# Side-chain replacements in a nanobody against a dienelactone hydrolase domain

The target is a dienelactone hydrolase domain-containing protein from leotiomyceta.

Target sequence: MTAYGLVPFQLTNPPQKCYEALKPWLDDFRLDEGKDLKVGLAGFCYGGYAATKLAQGELASNGKTFIDAAFTAHPSFLQVPSDIEKIKLPYSLCVGDADFALPKKEVDKIVVAFDNLKHVRSEVVVIPGAKHGFALRYDQNDKAEQARADKAEDQVVEWFAKYLQ

Starting nanobody, numbered sequentially: QVQLVESGGGLVQPGGSLRLSCVASGFTYNIYTDNWFRQAPGKEREFVAGVGFTARLTYYADSVKGRFTVSRDDAKNTVYLQMNSLKPEDTGVYYCKRFDMETISSLWGQGTQVTVSS

Backbone model:
Amino acid sequence: MTAYGLVPFQLTNPPQKCYEALKPWLDDFRLDEGKDLKVGLAGFCYGGYAATKLAQGELASNGKTFIDAAFTAHPSFLQVPSDIEKIKLPYSLCVGDADFALPKKEVDKIVVAFDNLKHVRSEVVVIPGAKHGFALRYDQNDKAEQARADKAEDQVVEWFAKYLQ
Amino acid sequence: QVQLVESGGGLVQPGGSLRLSCVASGFTYNIYTDNWFRQAPGKEREFVAGVGFTARLTYYADSVKGRFTVSRDDAKNTVYLQMNSLKPEDTGVYYCKRFDMETISSLWGQGTQVTVSS
């Protein structure tokens, strides 16, 4: 099972609110139909913040982690390296080098932070030419944009196939 | 007004096949994850198969792997469960469930009965 967040166009939905809204839903799920399942969370933009925080191993009411593996694409609002250093669960990141919201220097810091994560199964893929929103909000008539979205899709499919069995 | 309606259940002999459909209506253009659960009398509801935010992400309970195939046709807003090599233990009411990430909420269908018996 996967879940992810889209950034709504409303100014009242900051990353913390996405995270705070998702946790009660995941808790109810973990107490009921999800109690014995492996859970993957795919997070995009603000959903990437929520997925990153949950990948730090927070426990639901039933004593299991809320999720078992995470994938994020063009995540927003991360504090680097501190948010990355706390990651404990399998985590895959897909990010672009043309994202105005994530300058090249910040991408380089993210890559270094993940490289220093020796005890966690993780990966970072930098997609050339990819802009913010490339994985979900792209021009489907543009072959280059479609190809970049397809690469992000391939990455999450392969990651969850490996860690959610 | 949002709605999920399952269909395609029925009585089938062991070793037979059925294809379930879950038609979603009233949903806005958005991104969803969809799952099939089943419940036999006197038992807890259990996960069967699921489709992630992309139709390329599919998941199966161990008891159905290799026999069942889940898929989603976004153009028809319909989720399918192809059930092959059916066994008596597959008997139950099959429900589809849709999770909407924008509203962080989920909805259950009404269910369709599957009975596998000689």

All structures and binding effects described here are computed predictions and should not be taken as experimental findings.

## I31→F and S105→I

Judged against the parent sequence (the best design so far, initially the starting one), I31→F with S105→I confers greatly diminished predicted binding. In the parent, I31 of CDR1 packs against target Y4 and L6, while S105 of CDR3 only grazes target W25. Both replacements add bulk, but the candidate has no reliable pose in which to locate a clash. Neither is kept.

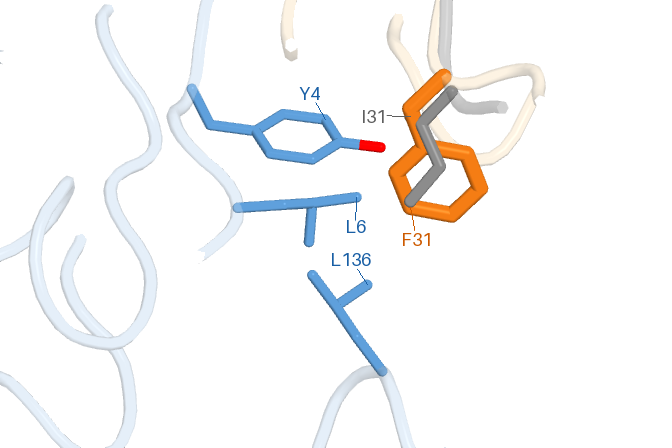
I31→F is overlaid on the parent's pose near target Y4, L6 and L136, with the old side chain gray, the new one orange and target residues blue. Each close-up shows one of several predicted models, with close polar atoms joined by dashes; the discussion ignores those that don't recur across predictions.

## F53→L and Y59→K

If you make F53→L and Y59→K, predicted binding goes down sharply. In CDR2, F53 nestles against target Y4, A42, F44 and V156, and its backbone hydrogen-bonds to target T2. Binder Y59 rests on target T2 and L164. No dependable pose emerges, but leucine may underfill the first site, and charged lysine may suit the second poorly. The parent stands.

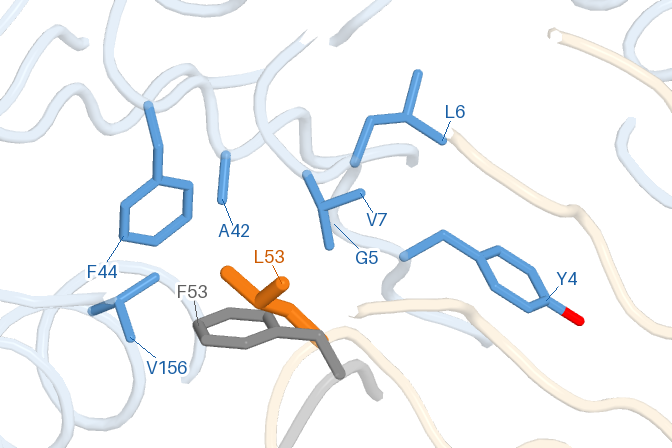
F53→L is shown with target Y4, A42, F44 and V156.

## T54→L and S106→L

The T54→L, S106→L candidate is likely to bind far less avidly than the parent sequence. T54 of CDR2 hydrogen-bonds to target E153, and S106 of CDR3 lies against target W25. Leucine is larger than either and has no hydroxyl, so crowding or a lost hydrogen bond could explain why the model cannot place this candidate. Both replacements are dropped.

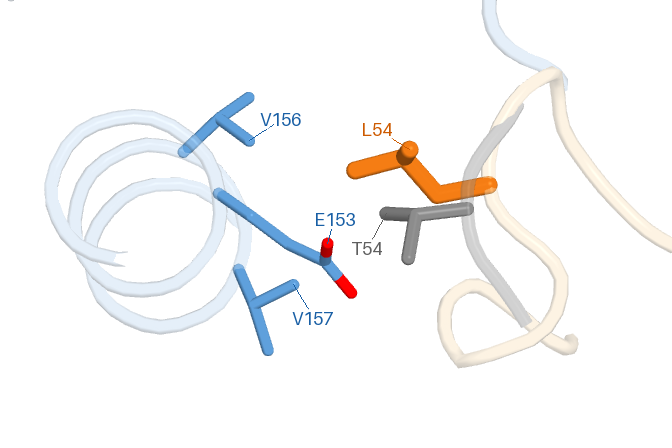
T54→L is shown with target E153, V156 and V157.

## N35→D and S105→Q

Relative to the parent sequence, N35→D with S105→Q confers improved predicted binding. N35 of CDR1 only brushes target M1, as binder S105 does target W25. Neither new residue makes a steady contact, and the nanobody shifts its pose. The benefit may come from that repositioning, although direct contacts do not explain it. This candidate becomes the parent.

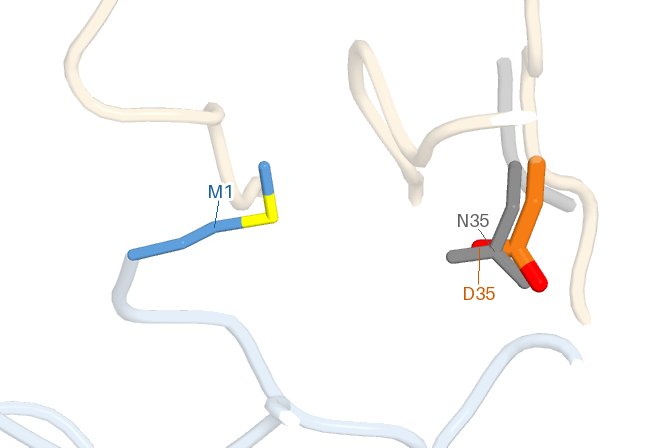
N35→D is shown with target M1.

## T58→I and Q105→S

With T58→I and Q105→S, predicted binding goes up. In CDR2, T58 makes a glancing contact with target Y4, whereas I58 has no lasting contact. The restored S105 again grazes target W25. These marginal changes do not account for the gain. The new parent carries D35 and I58, with serine back at 105.

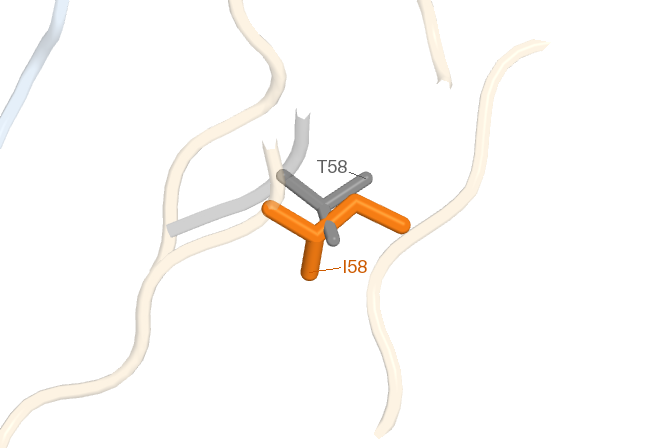
T58→I is shown with no target residue near enough to draw.

## L57→I and K97→D

The L57→I, K97→D candidate is expected to bind much less avidly than the parent. L57 of CDR2 packs against target V157 and F160. K97 of CDR3 hydrogen-bonds to target Y4 and forms a salt bridge with target E33. The candidate's pose is uncertain, but aspartate would plausibly repel that glutamate, and isoleucine's earlier branch point may also fit poorly. Neither is retained.

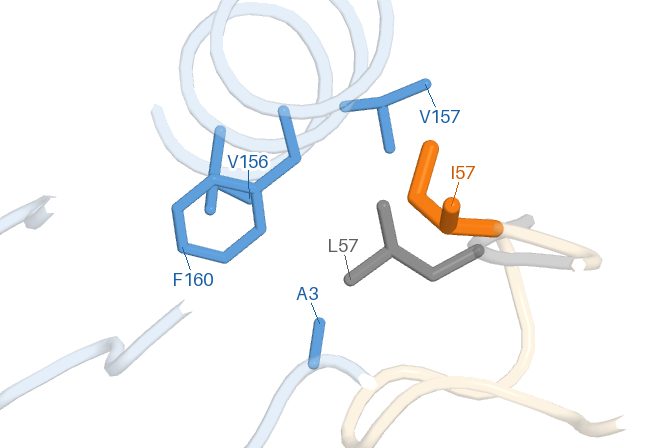
L57→I is overlaid on the parent's pose near target V156, V157 and F160.

## L57→P and S106→A

Compared with the parent sequence, L57→P with S106→A confers much weaker predicted binding. P57 gives up the packing on target V157 and F160, while A106 loses serine's packing and hydrogen bond with target W25.

The pose shifts, and binder F53 gains packing on target A135 and L136 and a backbone hydrogen bond to E153. Meanwhile, framework residues F37, E44 and F47 lose their respective target partners E33, K35 and L37. The new contacts apparently cannot offset these losses, and the parent stays.

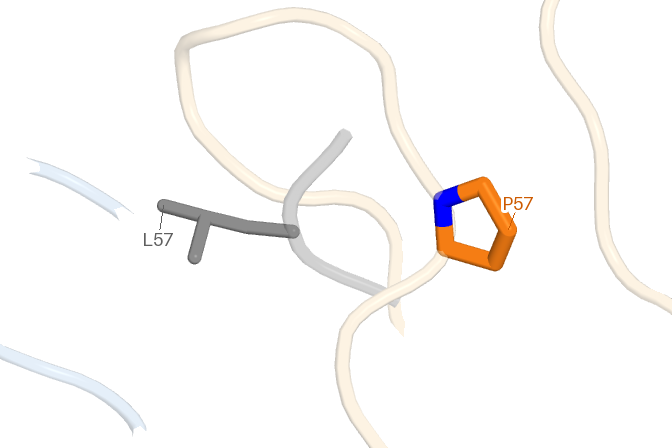
L57→P is shown with the old binder overlaid on the new pose and no target residue near enough to draw.

## Y29→S and I31→L

If you make Y29→S and I31→L in CDR1, predicted binding rises. Neither tyrosine nor serine at 29 holds a steady target contact. I31 now only brushes target L136, whereas L31 packs against it. Leucine branches farther from the backbone and may reach this hydrophobic partner more easily, though S29 could contribute indirectly. Both pass into the parent sequence.

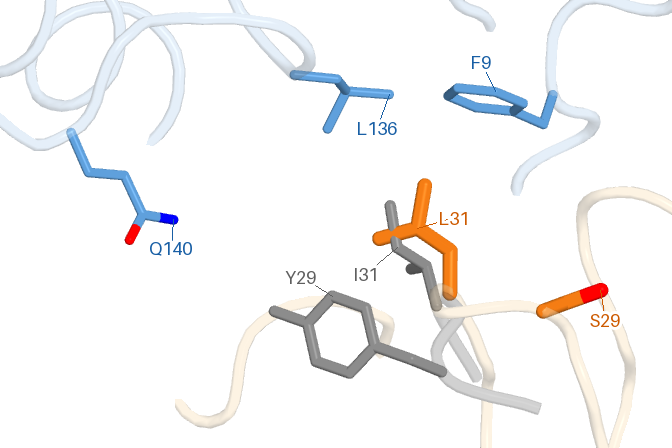
I31→L and Y29→S are shown with target F9, L136 and Q140.

## R56→W and S105→R

The R56→W, S105→R candidate is likely to bind far more weakly than the parent. R56 of CDR2 packs on target E153 and V157 and forms salt bridges with E153 and D154, which neutral tryptophan cannot make. R105 introduces a long, charged side chain where serine skims target W25. Without a credible pose, the lost salt bridges are only a probable cause. The pair is discarded.

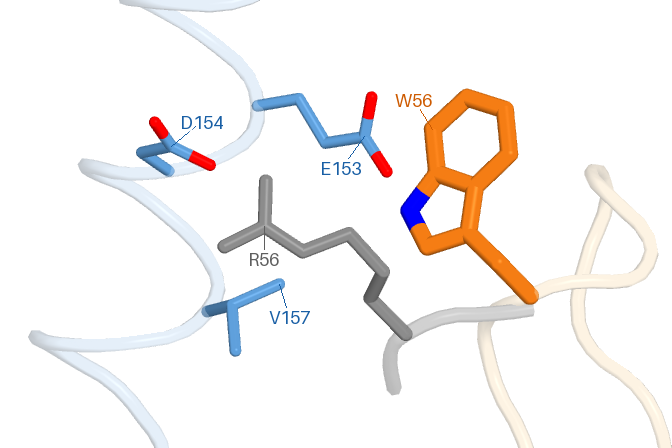
R56→W is shown with target E153, D154 and V157.

## R56→K and L57→E

Judged against the parent sequence, R56→K with L57→E confers greatly reduced predicted binding. Lysine keeps the positive charge facing target E153 and D154 but lacks arginine's broad hydrogen-bonding group. Glutamate brings negative charge to the site where leucine meets hydrophobic target V157 and F160. Either could be responsible, and the model finds no convincing pose. The parent is unchanged.

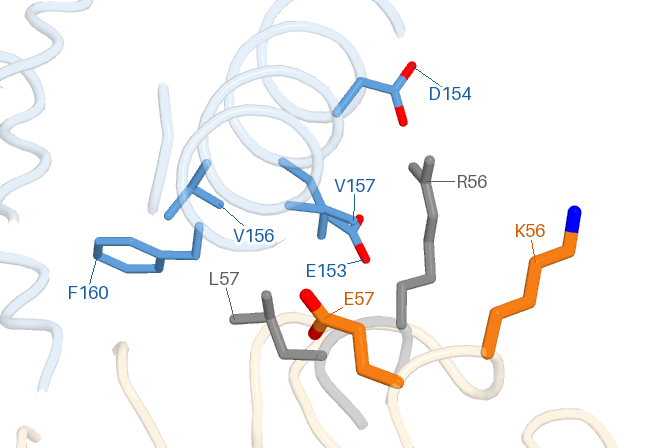
R56→K and L57→E are shown with target E153, D154, V157 and F160.

## D35→F and K97→R

With D35→F and K97→R, predicted binding falls steeply. F35 packs against target Y4, which aspartate only grazes. R97 preserves the salt bridge with target E33 but loses lysine's hydrogen bond to Y4, and binder Y59 loses its packing on target L164. The larger side chains may disturb the fit around Y4, so that added packing and conserved charge are insufficient. Neither is kept.

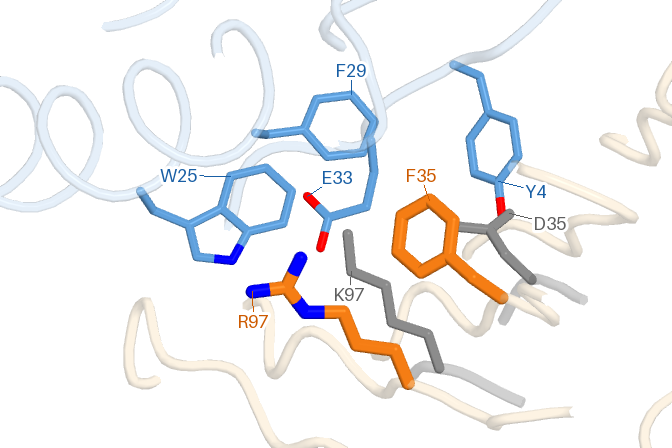
D35→F and K97→R are shown with target Y4, W25, F29 and E33.

## F53→S and K97→N

The F53→S, K97→N candidate is predicted to bind much less avidly than the parent. Serine removes the ring lying against target A42, F44 and V156, and asparagine removes the charge paired with target E33. No reliable pose results. As in earlier candidates, these positions appear to need aromatic bulk and lysine, respectively, although neither is tested alone. The parent stands.

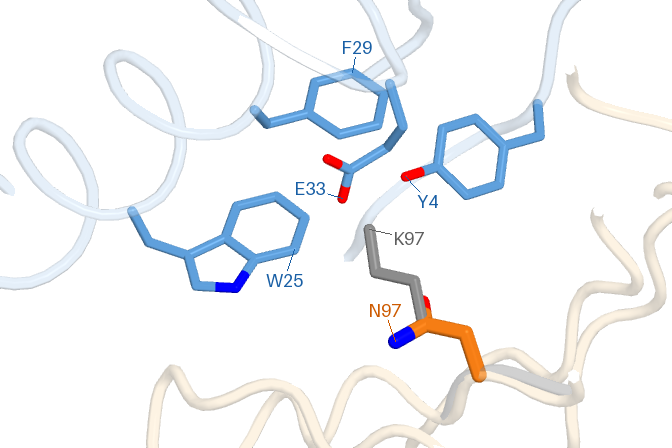
K97→N is overlaid on the parent's pose near target Y4, W25, F29 and E33.

## M101→L and I104→P

Relative to the parent sequence, M101→L with I104→P in CDR3 confers greatly diminished predicted binding. M101 packs on target V7, but the shorter leucine holds no steady contact. I104 rests against C18, A21 and L22 in a target helix. Proline keeps A21 and gains W25 but gives up C18 and L22, and it may also constrain the loop. Both are dropped.

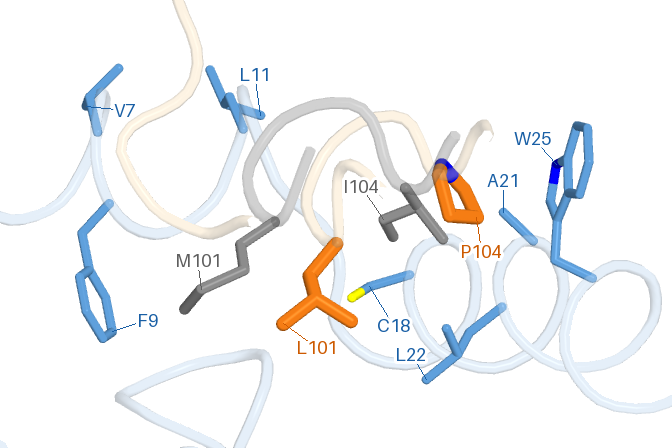
M101→L and I104→P are shown with target V7, C18, A21, L22 and W25.

## M101→L and I104→F

If you instead pair M101→L with I104→F, predicted binding again drops sharply. F104 retains isoleucine's target partners and adds P8, but L101 only skims target L6, V7 and P8. Binder L31 also loses its packing on target L136. The shared M101→L replacement is a reasonable suspect, though proline and phenylalanine could each be unsuitable at 104. The parent stays.

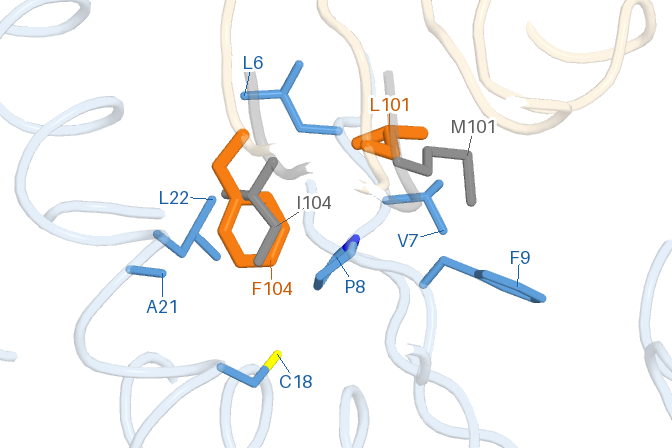
M101→L and I104→F are shown with target V7, P8, C18, A21 and L22.

## R56→N and I104→W

The R56→N, I104→W candidate is likely to bind far less avidly than the parent. Asparagine cannot form salt bridges with target E153 and D154, and tryptophan may be too large for isoleucine's site against target C18, A21 and L22. The model cannot settle on a pose, so both explanations remain tentative. Neither replacement is retained.

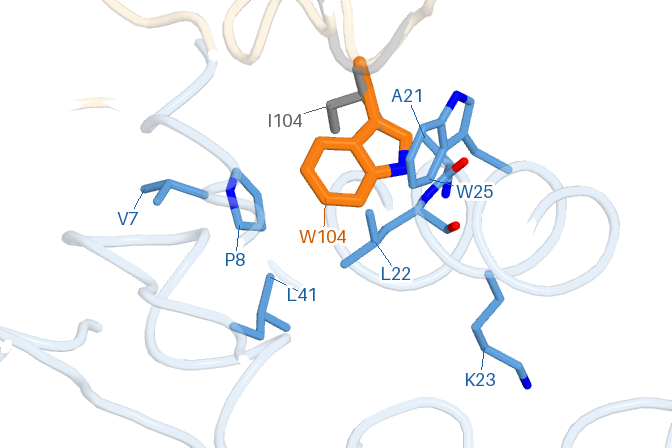
I104→W is overlaid on the parent's pose near target V7, P8, A21, L22 and W25.

## T33→D and S105→E

Compared with the parent sequence, T33→D with S105→E confers much weaker predicted binding. In CDR1, D33 packs on target Y4 as threonine does, and E105 grazes target W25 as serine does. Elsewhere, binder I104 loses target C18. These small changes hardly explain so large a decline, though carboxylates beside aromatic rings may pay a cost for shedding water. The pair is discarded.

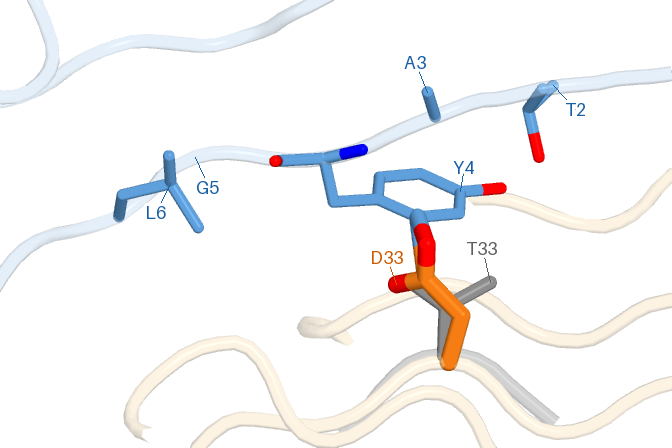
T33→D is shown with target T2, A3, Y4, G5 and L6.

## F99→I and S106→A

With F99→I and S106→A in CDR3, predicted binding goes down substantially. I99 keeps phenylalanine's packing on target W25 and adds Y4. A106, however, loses serine's hydrogen bond to W25 and only brushes that residue, while binder I104 trades target C18 for W25. Losing the hydroxyl, the aromatic ring or both may loosen the loop's fit. The parent is unchanged.

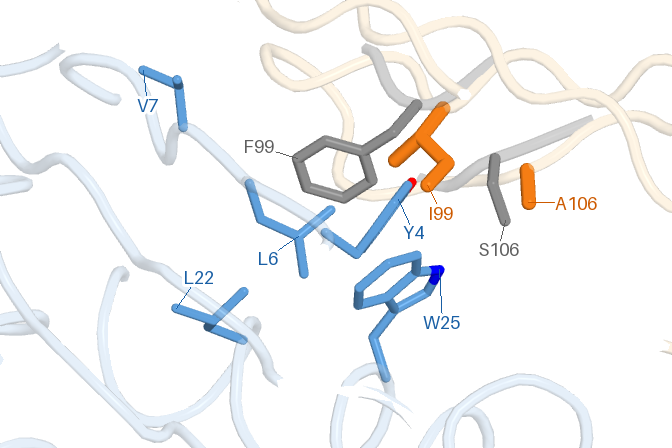
F99→I and S106→A are shown with target Y4, L22 and W25.

## The final design and the target's preferences

The best design carries Y29→S, I31→L, N35→D and T58→I. It has a confidently modelled interface and is predicted to bind far better than the starting nanobody.

Final sequence: QVQLVESGGGLVQPGGSLRLSCVASGFTSNLYTDDWFRQAPGKEREFVAGVGFTARLIYYADSVKGRFTVSRDDAKNTVYLQMNSLKPEDTGVYYCKRFDMETISSLWGQGTQVTVSS

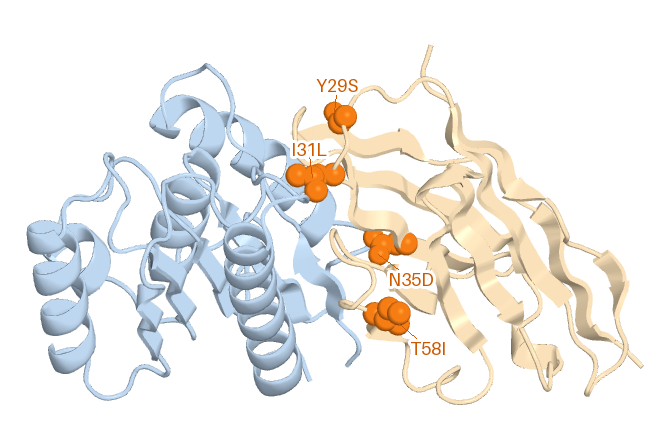
The final complex shows the target in pale blue, the binder in pale orange and the side chains that differ from the start as orange spheres.

Because replacements come in pairs, preferences at individual positions are inferences. In CDR2, the predictions favor aromatic F53 against target A42, F44 and V156, and aliphatic L57 against target V157 and F160. They also favor hydrogen-bonding T54 and positively charged R56 at the target's acidic E153/D154 patch, with Y59 on target L164.

In CDR3, they favor K97 between target Y4 and E33, aromatic F99 and small, polar S106 at target W25, flexible M101 on target V7, and aliphatic I104 against target C18, A21 and L22. In CDR1, L31 reaches target L136 and uncharged T33 rests on target Y4. The framework adds packing through F37, F47 and W108, and salt bridges from E44 and R45 to target K35 and D32.

The predictions disfavor removing the charges at binder positions 56 and 97, introducing acids at 33 or 57, and placing rings at 104. Even conservative replacements at established contacts appear in much poorer candidates. The predicted gains come from positions that touch the target lightly or not at all, with the main contacts left in place.